The target is a toxin from Betaproteobacteria.

Target sequence: MSRVRLRPQAELDILEIWTYIAEDNFAAADRWVDALNDSFALWATQPALGRPRDEVDAGLRSLAFGRYVVFYETLADGIDVIRVLHGSRDVDQAFNR

Starting antibody Fv, numbered sequentially along each chain: VH: QVQLVQSGAEVKKPGASVKVSCKASGYTFRHLFFNWMRQAPGQGLEWMGWILAKNGLTKYADKFQGRVTFTLDTSISTAYMELSRLRSDDTAVYYCARGRRRLLLVPVYWGQGTLVTVSS VL: DVVMTQSPLSLPVTLGQPASISCRSSQSLEDNDVGSSLHWYLQKPGQSPQLLIYKISKRFSGVPDRFSGSGSGTDFTLKISRVEAEDVGVYYCMQSDLIDSTFGQGTKLEIK

Structure prediction before any mutation:
């Protein structure tokens, strides 16, 4: 079974997005999280699917999820989710650069 | 409407722990953040952290990390705050507060406060 | 860690006159990822705090229109167009954030 690991900051990112959506619609917020988790599970079966982002950090990859970009690293048996950021977000600021 | 009722005042000795309860009226708070604050006598408000009713996830202010624990009993719509290794400067009124739709992170509805006195 | 700094800390005001309270954050609130914003509370003597203004400028239900909030970035202001006796108490600004919410030190408004 392919593994999905979430870094603490990624968990916070997801909670921030859930909260943003939930301000208007709790059901939509829950569906968004469920869909995101389903995507994580799928991507964990194909860890090399994402675009390399070595210009941000060595070994980093990204995949789009709607308006958001998911940054992750590969594991031997899955993915390690590093950040989940809105596509308009300043990547350098989010990664403390 | 919305009513948050906190447990009664407590007197504790240094080194002890205290657990304050906060009962929310009504039946639905699954998507709400419950915030905890305190206010020492004659001092300002201080945020201690929150617990999310949906899943019990917590965030503690750095000052309280390691001494405070928030918990929930969703079956009776009650949030709890436990502060351990009490010191005299923990003497304060402790408040719970919750948000509402469109104001999830904002302390909108406040409990009446619980005075905790720590004295030797 | 966001620090909220209020000024003045003590505000004696003549009845019927305007009052203004400043709140400054150590970090811009506009650069946060999610819903982080600035709110204002009044704590009347012997009472729990009550929300006055949320998300910088929106009056909470039942708050008179003589209260207004404004600001952006790091600088925020609460204004009372005509102070009434019932406005006595301590005013707090607060920034709400998933990571670290913080209150200002409070501004005690008194009738002189």
């Amino acid at each position: 079974m392919s593994r999905v690991r979430l870094r603490p900051q990624a968990e916070l990112d997801i909670l921030e997005i859930w909260t943003y959506i939930a301000e208007d619609n709790f059901a939509a917020a829950d569906r968004w999280v469920d869909a995101l988790n389903d995507s994580f599970a799928l991507w964990a079966t194909q860890p090399a699917l994402g675009r390399p982002r070595d210009e941000v950090d060595a070994g980093l990859r990204s995949l789009a999820f709607g308006r958001y970009v998911v940054f992750y690293e590969t594991l031997a048996d899955g993915i390690d989710v590093i950040r989940v950021l809105h596509g308009s977000r300043d990547v350098d600021q989010a990664f403390n650069r | 409407q919305v009513q948050l009722v906190q447990s009664g005042a407590e007197v504790k000795k240094p080194g002890a722990s205290v657990k304050v309860s906060c009962k929310a009226s009504g039946y639905t708070f699954r998507h709400l953040f419950f915030n905890w604050m305190r206010q020492a006598p004659g001092q300002g408000l201080e945020w201690m952290g929150w617990i999310l009713a949906k899943n019990g996830l917590t965030k503690y202010a750095d000052k309280f990390q390691g001494r405070v624990t928030f918990t929930l009993d969703t079956s009776i719509s009650t949030a709890y705050m436990e502060l351990s290794r009490l010191r005299s400067d923990d003497t304060a009124v402790y408040y719970c507060a919750r948000g509402r739709r469109r104001l999830l992170l904002v302390p909108v509805y406040w409990g009446q406060g619980t005075l905790v006195t720590v004295s030797s | 860690d966001v620090v909220m700094t209020q000024s003045p800390l003590s505000l004696p005001v003549t009845l019927g006159q305007p009052a203004s309270i400043s709140c400054r954050s150590s970090q811009s609130l506009e650069d946060n990822d999610v819903g982080s914003s600035l709110h204002w509370y009044l704590q009347k003597p012997g009472q729990s705090p009550q929300l006055l203004i949320y998300k910088i400028s929106k009056r909470f239900s039942g708050v008179p229109d003589r209260f207004s909030g404004s600001g952006s970035g790091t600088d925020f202001t609460l204004k009372i167009s005509r102070v009434e006796a019932e406005d006595v108490g301590v005013y707090y600004c607060m920034q709400s954030d998933l990571i670290d919410s913080t209150f200002g030190q409070g501004t005690k408004l008194e009738i002189k």

Nothing was measured in the laboratory; every structure and outcome is a computational prediction.

## Mutant 1

VH L104Q is predicted to compromise binding relative to the starting design. VH Leu104, in CDR-H3, rests against target Ala22, Glu23 and Phe26, and its backbone donates a hydrogen bond to Glu23. The mutant cannot be placed reliably on the target, but a polar amide is probably a poor substitute for leucine beside a methyl group and an aromatic ring.

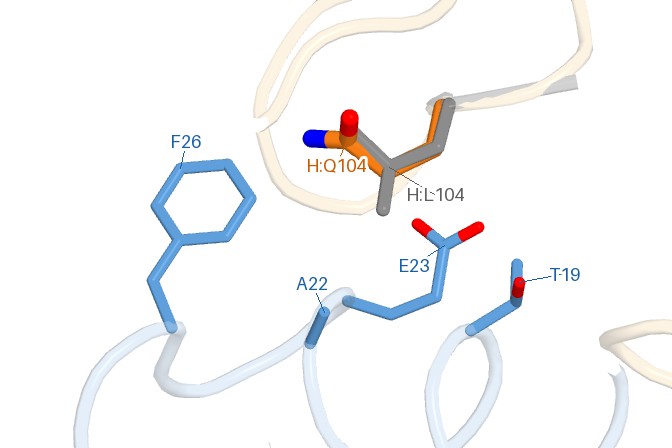
VH L104Q is shown with the old side chain in gray, the new one in orange, and target Thr19, Ala22, Glu23 and Phe26 in blue. Throughout, dashed lines are the polar contacts of just the one model drawn; the text goes by what most predictions agree on, which may be fewer bonds.

## Mutant 2

Predicted binding with VH F33N + VL L98P worsens sharply. VH Phe33, in CDR-H1, only grazes target Leu15, Trp18 and Thr19, whereas VL Leu98, in CDR-L3, lies against target Leu15 and Glu16. The mutant's binding mode is uncertain. Proline may remove packing or distort CDR-L3, but its effect cannot be separated from that of the asparagine.

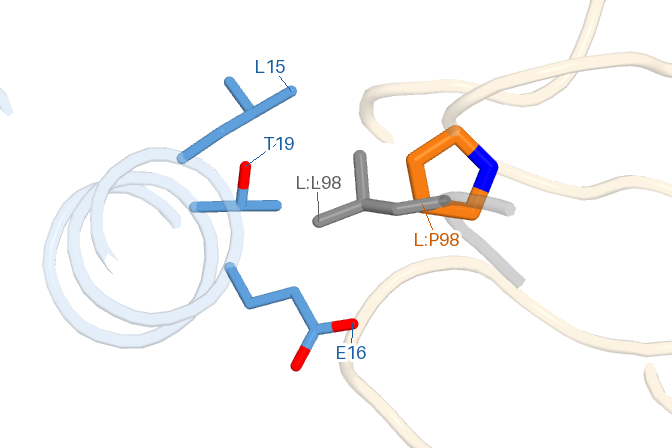
VL L98P is shown with target Leu15, Glu16 and Thr19.

## Mutant 3

The VH K54R + R102Y mutant is computed to perform worse than the starting design. VH Lys54, in CDR-H2, contacts target Trp18 and forms a salt bridge with Asp30. VH Arg102, in CDR-H3, pairs with target Asp24 and hydrogen-bonds through its backbone to Glu23. No dependable model shows the new contacts. Arginine preserves the charge at VH 54 while tyrosine removes it at VH 102, making R102Y the likelier cause.

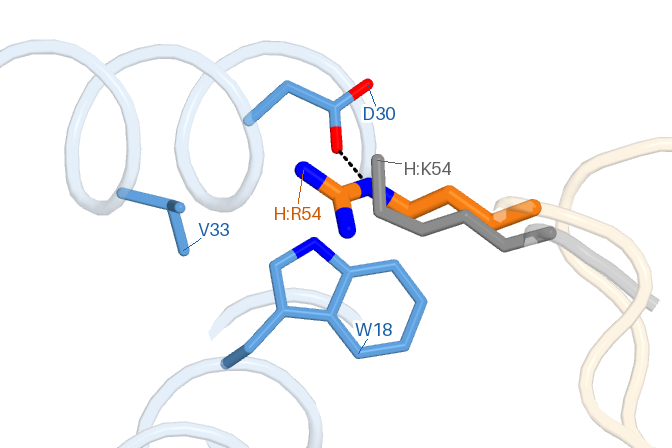
VH K54R is shown with target Trp18, Asp30 and Val33.

## Mutant 4

Checked in silico, VH F33M looks like a downgrade. A flexible thioether replaces the ring that skims target Leu15, Trp18 and Thr19, and the resulting complex is poorly defined. Such marginal original contacts do not explain the loss.

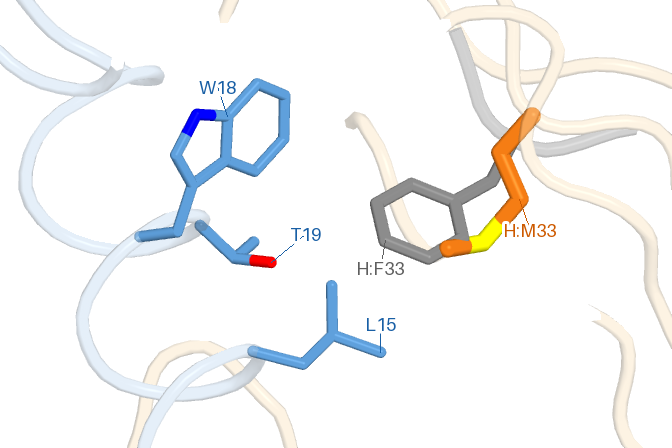
VH F33M is shown with target Leu15, Trp18 and Thr19.

## Mutant 5

The expected effect of VH H31D + F33M is to weaken binding greatly. VH His31, in CDR-H1, sits against target Trp18 and Phe26 and hydrogen-bonds to Asp30. Neither new side chain can be located with confidence. The loss exceeds that of F33M alone, suggesting a further cost from aspartate, which has no ring to offer the aromatic pair and may repel target Asp30.

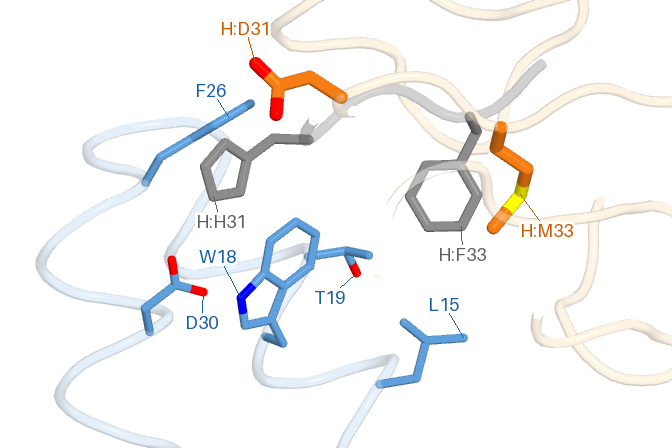
VH H31D + F33M is shown with target Leu15, Trp18, Thr19, Phe26 and Asp30.

## Mutant 6

In the predictions, VH F33S appears to compromise binding severely. Small, polar serine fares worse than methionine and likewise yields no trustworthy complex. Because VH Phe33 hardly reaches the target, the effect may be indirect, perhaps through the shape of the surrounding loops in this design.

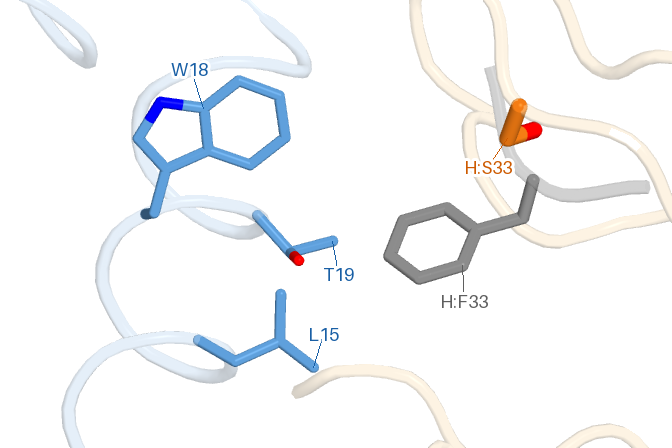
VH F33S is shown with target Leu15, Trp18 and Thr19.

## Mutant 7

Modelled binding with VH H31V + VL D33I worsens. Valine lacks both the ring of VH His31 and its ability to hydrogen-bond to target Asp30. VL Asp33, in CDR-L1, lies near the like-charged target Glu16, so isoleucine could relieve some repulsion. Any such relief is evidently outweighed, although the new contacts are unresolved and neither mutation is tested alone.

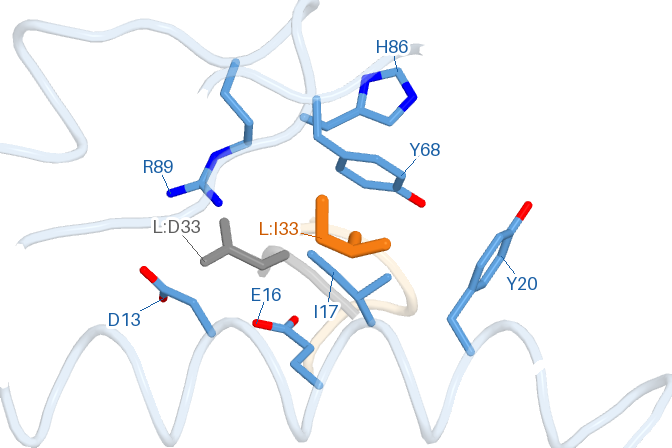
VL D33I is shown with nearby target residues, including Asp13, Glu16, Ile17 and Tyr20.

## Mutant 8

The VH H31F + R102K mutant is predicted to perform on par with the starting design. VH Phe31 keeps histidine's contact with target Phe26 but loses those with Trp18 and Asp30. VH Lys102 retains the salt bridge to target Asp24, without the backbone hydrogen bonds to Glu23. The unfavorable approach of VL Asp33 to target Glu16 also disappears. A ring at VH 31 and a positive charge at VH 102 may preserve much of what these positions supply.

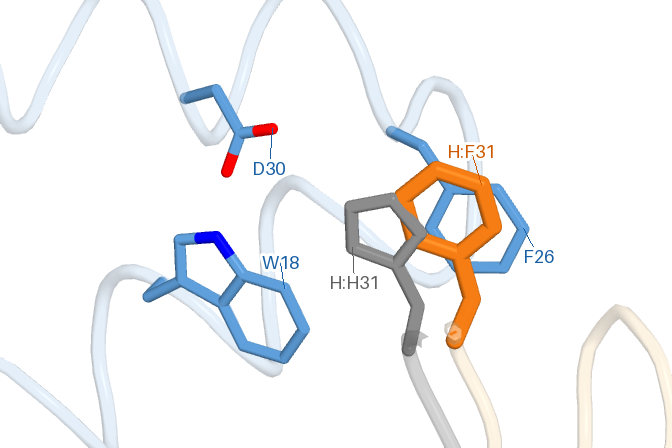
VH H31F is shown with target Trp18, Phe26 and Asp30.

## Mutant 9

Checked in silico, VL D31S + L98F looks neutral. Neither aspartate nor serine at VL 31, in CDR-L1, engages the target consistently. VL Phe98 keeps leucine's contacts with target Leu15 and Glu16 and extends to Leu12 and Thr19. The broader coverage brings no evident gain, and the starting design remains the best design so far.

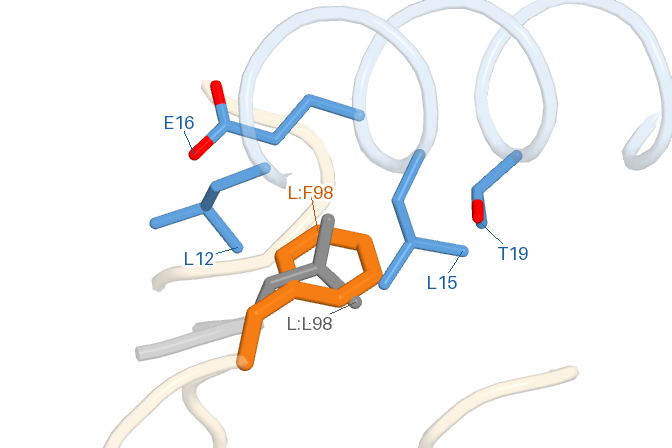
VL L98F is shown with target Leu12, Leu15, Glu16 and Thr19.

## Mutant 10

The predicted effect of VH K54R alone is to strengthen binding, and this becomes the best design so far. Like lysine, arginine contacts target Trp18 and forms a salt bridge with Asp30, but it also packs against that aspartate. Its broad, flat guanidinium group probably suits a site with both aromatic and acidic character. Elsewhere, VL Asp33 no longer crowds target Glu16. The result also points to R102Y as the source of the loss in mutant 3.

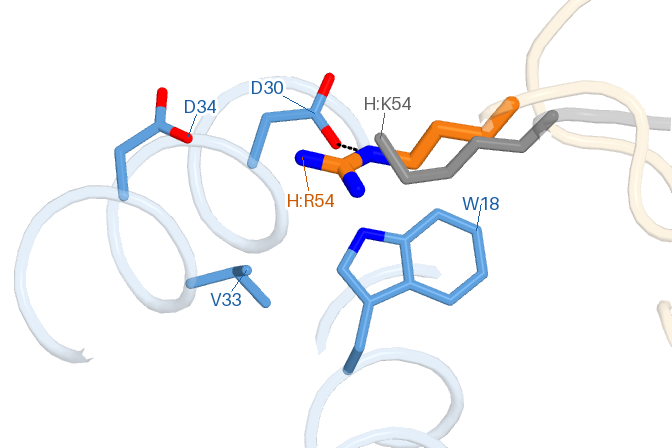
VH K54R is shown with target Trp18, Asp30, Val33 and Asp34.

## Mutant 11

Added to the K54R design, VH R101K + R102K appears neutral in the predictions. VH Arg101, in CDR-H3, leans on target Phe26; lysine does too, while also touching Asp24 and hydrogen-bonding to its backbone. VH Lys102 keeps both the backbone hydrogen bond to target Glu23 and the salt bridge to Asp24. Either long, basic side chain seems adequate here, and the arginines are retained.

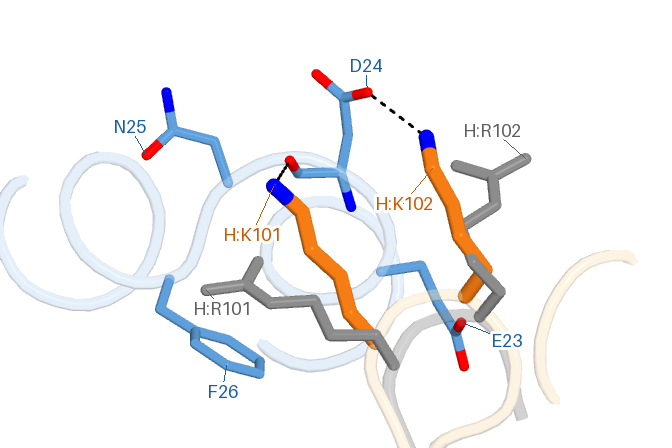
VH R101K + R102K is shown with target Glu23, Asp24, Asn25 and Phe26.

## Mutant 12

Computed binding with VH H31D + R101P falls far below that of the best design so far. Both original residues contact target Phe26, and VH His31 also engages target Trp18 and Asp30. With no reliable structure for the mutant, the cause is uncertain. Aspartate may again repel target Asp30, while proline could bend the stretch of CDR-H3 backbone that holds target Glu23.

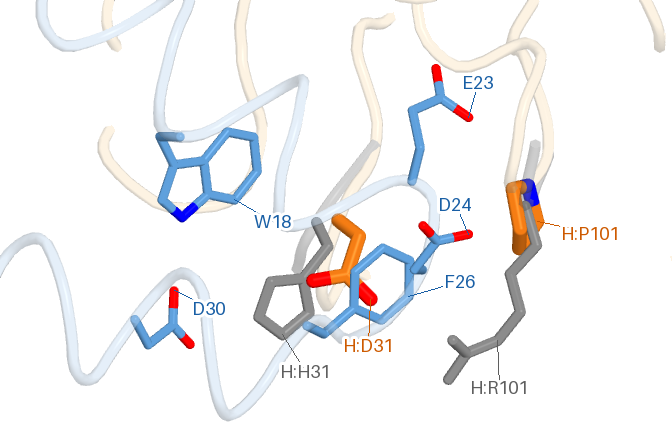
VH H31D + R101P is laid onto the earlier design's pose, with target Trp18, Glu23, Asp24, Phe26 and Asp30.

## Mutant 13

The VH W50S + N55L mutant is predicted to outperform the best design so far, and both CDR-H2 mutations are carried forward. VH Ser50 gives up tryptophan's contact with target Leu15. VH Asn55 has no consistent partner, whereas leucine there meets target Leu15, Trp18 and Val33. Covering this hydrophobic patch plausibly drives the gain, though neither mutation is isolated. In addition, VH His31 now packs against target Asp30, VH Leu57 reaches target Glu11, and VH Arg102 hydrogen-bonds to the backbone of target Glu23.

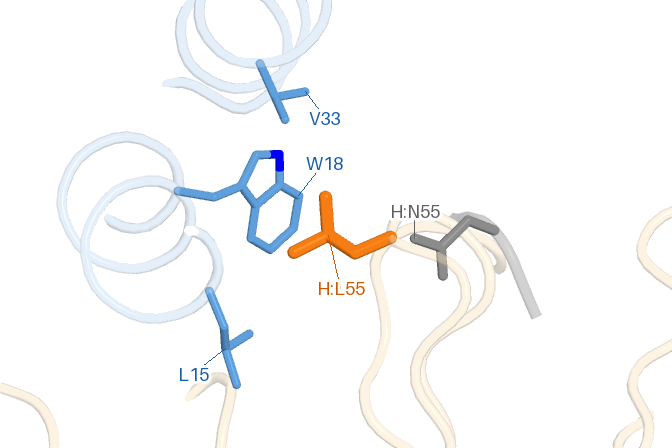
VH N55L is shown with target Leu15, Trp18 and Val33, with the old binder laid onto the new pose.

## Mutant 14

Checked in silico, VH F33P + L57V looks like an upgrade, and both mutations are kept. In this background, neither phenylalanine nor proline at VH 33 makes lasting contact with the target. VH Val57, in CDR-H2, loses leucine's contacts with target Glu11 and Leu15. Also lost are a salt bridge from VH Arg30 to target Asp30 and hydrogen bonds from VH Arg101 and Arg102 to the target backbone. The contacts therefore do not explain the gain. Proline might stiffen CDR-H1 in a useful shape, but this is conjecture.

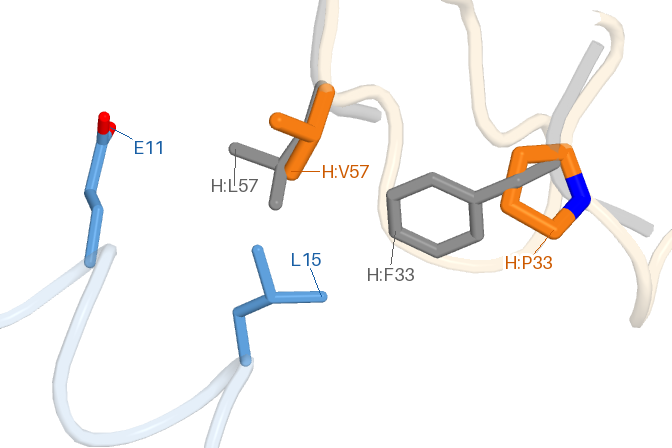
VH F33P + L57V is shown with target Glu11 and Leu15.

## Mutant 15

The expected effect of VH R102G + VL D33V is to weaken binding relative to mutant 14. VH Gly102 keeps the backbone hydrogen bond to target Glu23 but loses the salt bridge to Asp24. VL Asp33 rests on target Tyr20 in this background, whereas valine merely brushes target Glu16. Either loss could matter, although a role for the charge at VH 102 agrees with the tyrosine and lysine mutants.

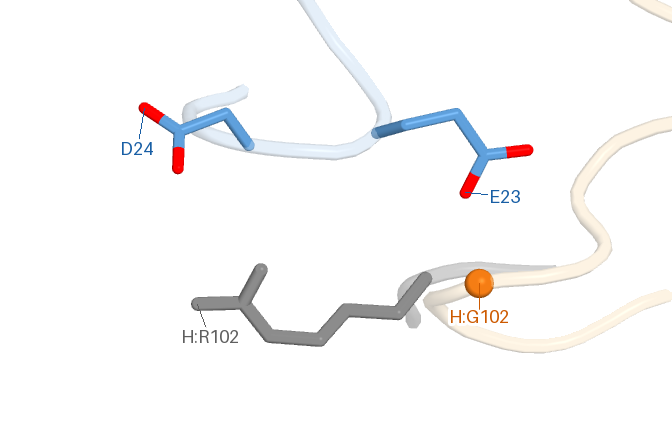
VH R102G is shown with target Glu23 and Asp24.

## Mutant 16

VH H31V + R101N is predicted to compromise binding severely relative to mutant 14. The mutations remove the histidine that engages target Trp18, Phe26 and Asp30, along with the arginine that also flanks Phe26. The new arrangement is uncertain, but the shorter side chains may together leave that ring poorly covered.

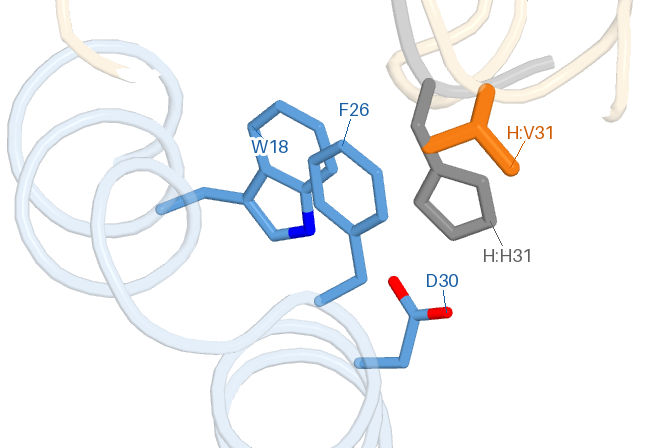
VH H31V is laid onto the earlier design's pose, with target Trp18, Phe26 and Asp30.

## Final design and target preferences

The best design overall is mutant 14, which carries VH F33P + W50S + K54R + N55L + L57V. It ranks far above the starting design, and its interface is predicted with moderate confidence.

Final sequence: VH: QVQLVQSGAEVKKPGASVKVSCKASGYTFRHLPFNWMRQAPGQGLEWMGSILARLGVTKYADKFQGRVTFTLDTSISTAYMELSRLRSDDTAVYYCARGRRRLLLVPVYWGQGTLVTVSS VL: DVVMTQSPLSLPVTLGQPASISCRSSQSLEDNDVGSSLHWYLQKPGQSPQLLIYKISKRFSGVPDRFSGSGSGTDFTLKISRVEAEDVGVYYCMQSDLIDSTFGQGTKLEIK

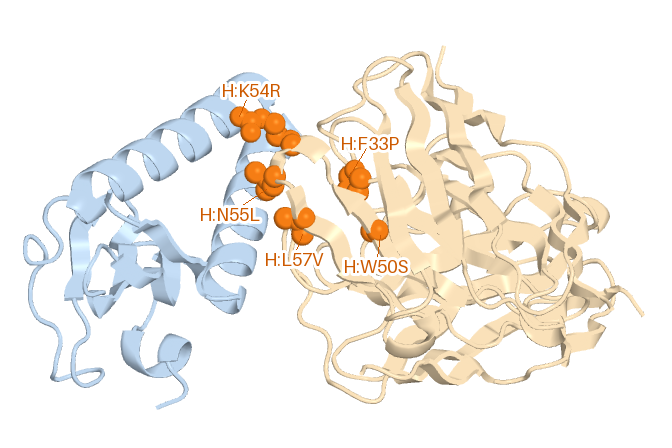
The whole final complex is shown with the target in pale blue, the binder in pale orange, and side chains that differ from the start as orange spheres.

On this helical face, the predictions favor hydrophobic coverage combined with positive charge opposite the target's aspartates. Arginine is preferred to lysine at VH 54, where it pairs with target Asp30 and Asp34 in the final model. Either basic residue appears to serve at VH 102, opposite target Asp24, and at VH 101, beside target Phe26. VH 31 appears to need a ring, histidine or phenylalanine, near target Trp18 and Phe26.

Leucine is favored at VH 104, against target Ala22 and Phe26, and probably at VH 55, against target Leu15, Trp18 and Val33. The backbone of VH 102 to 104 holds target Glu23, while leucine or phenylalanine at VL 98 covers the area around target Leu15.

The predictions argue against glutamine at VH 104 and against methionine or serine at VH 33, although proline there is accepted in the final background. On the weaker evidence of paired mutations, they also disfavor aspartate or valine at VH 31, loss of the long basic side chains at VH 101 and 102, and proline at VL 98.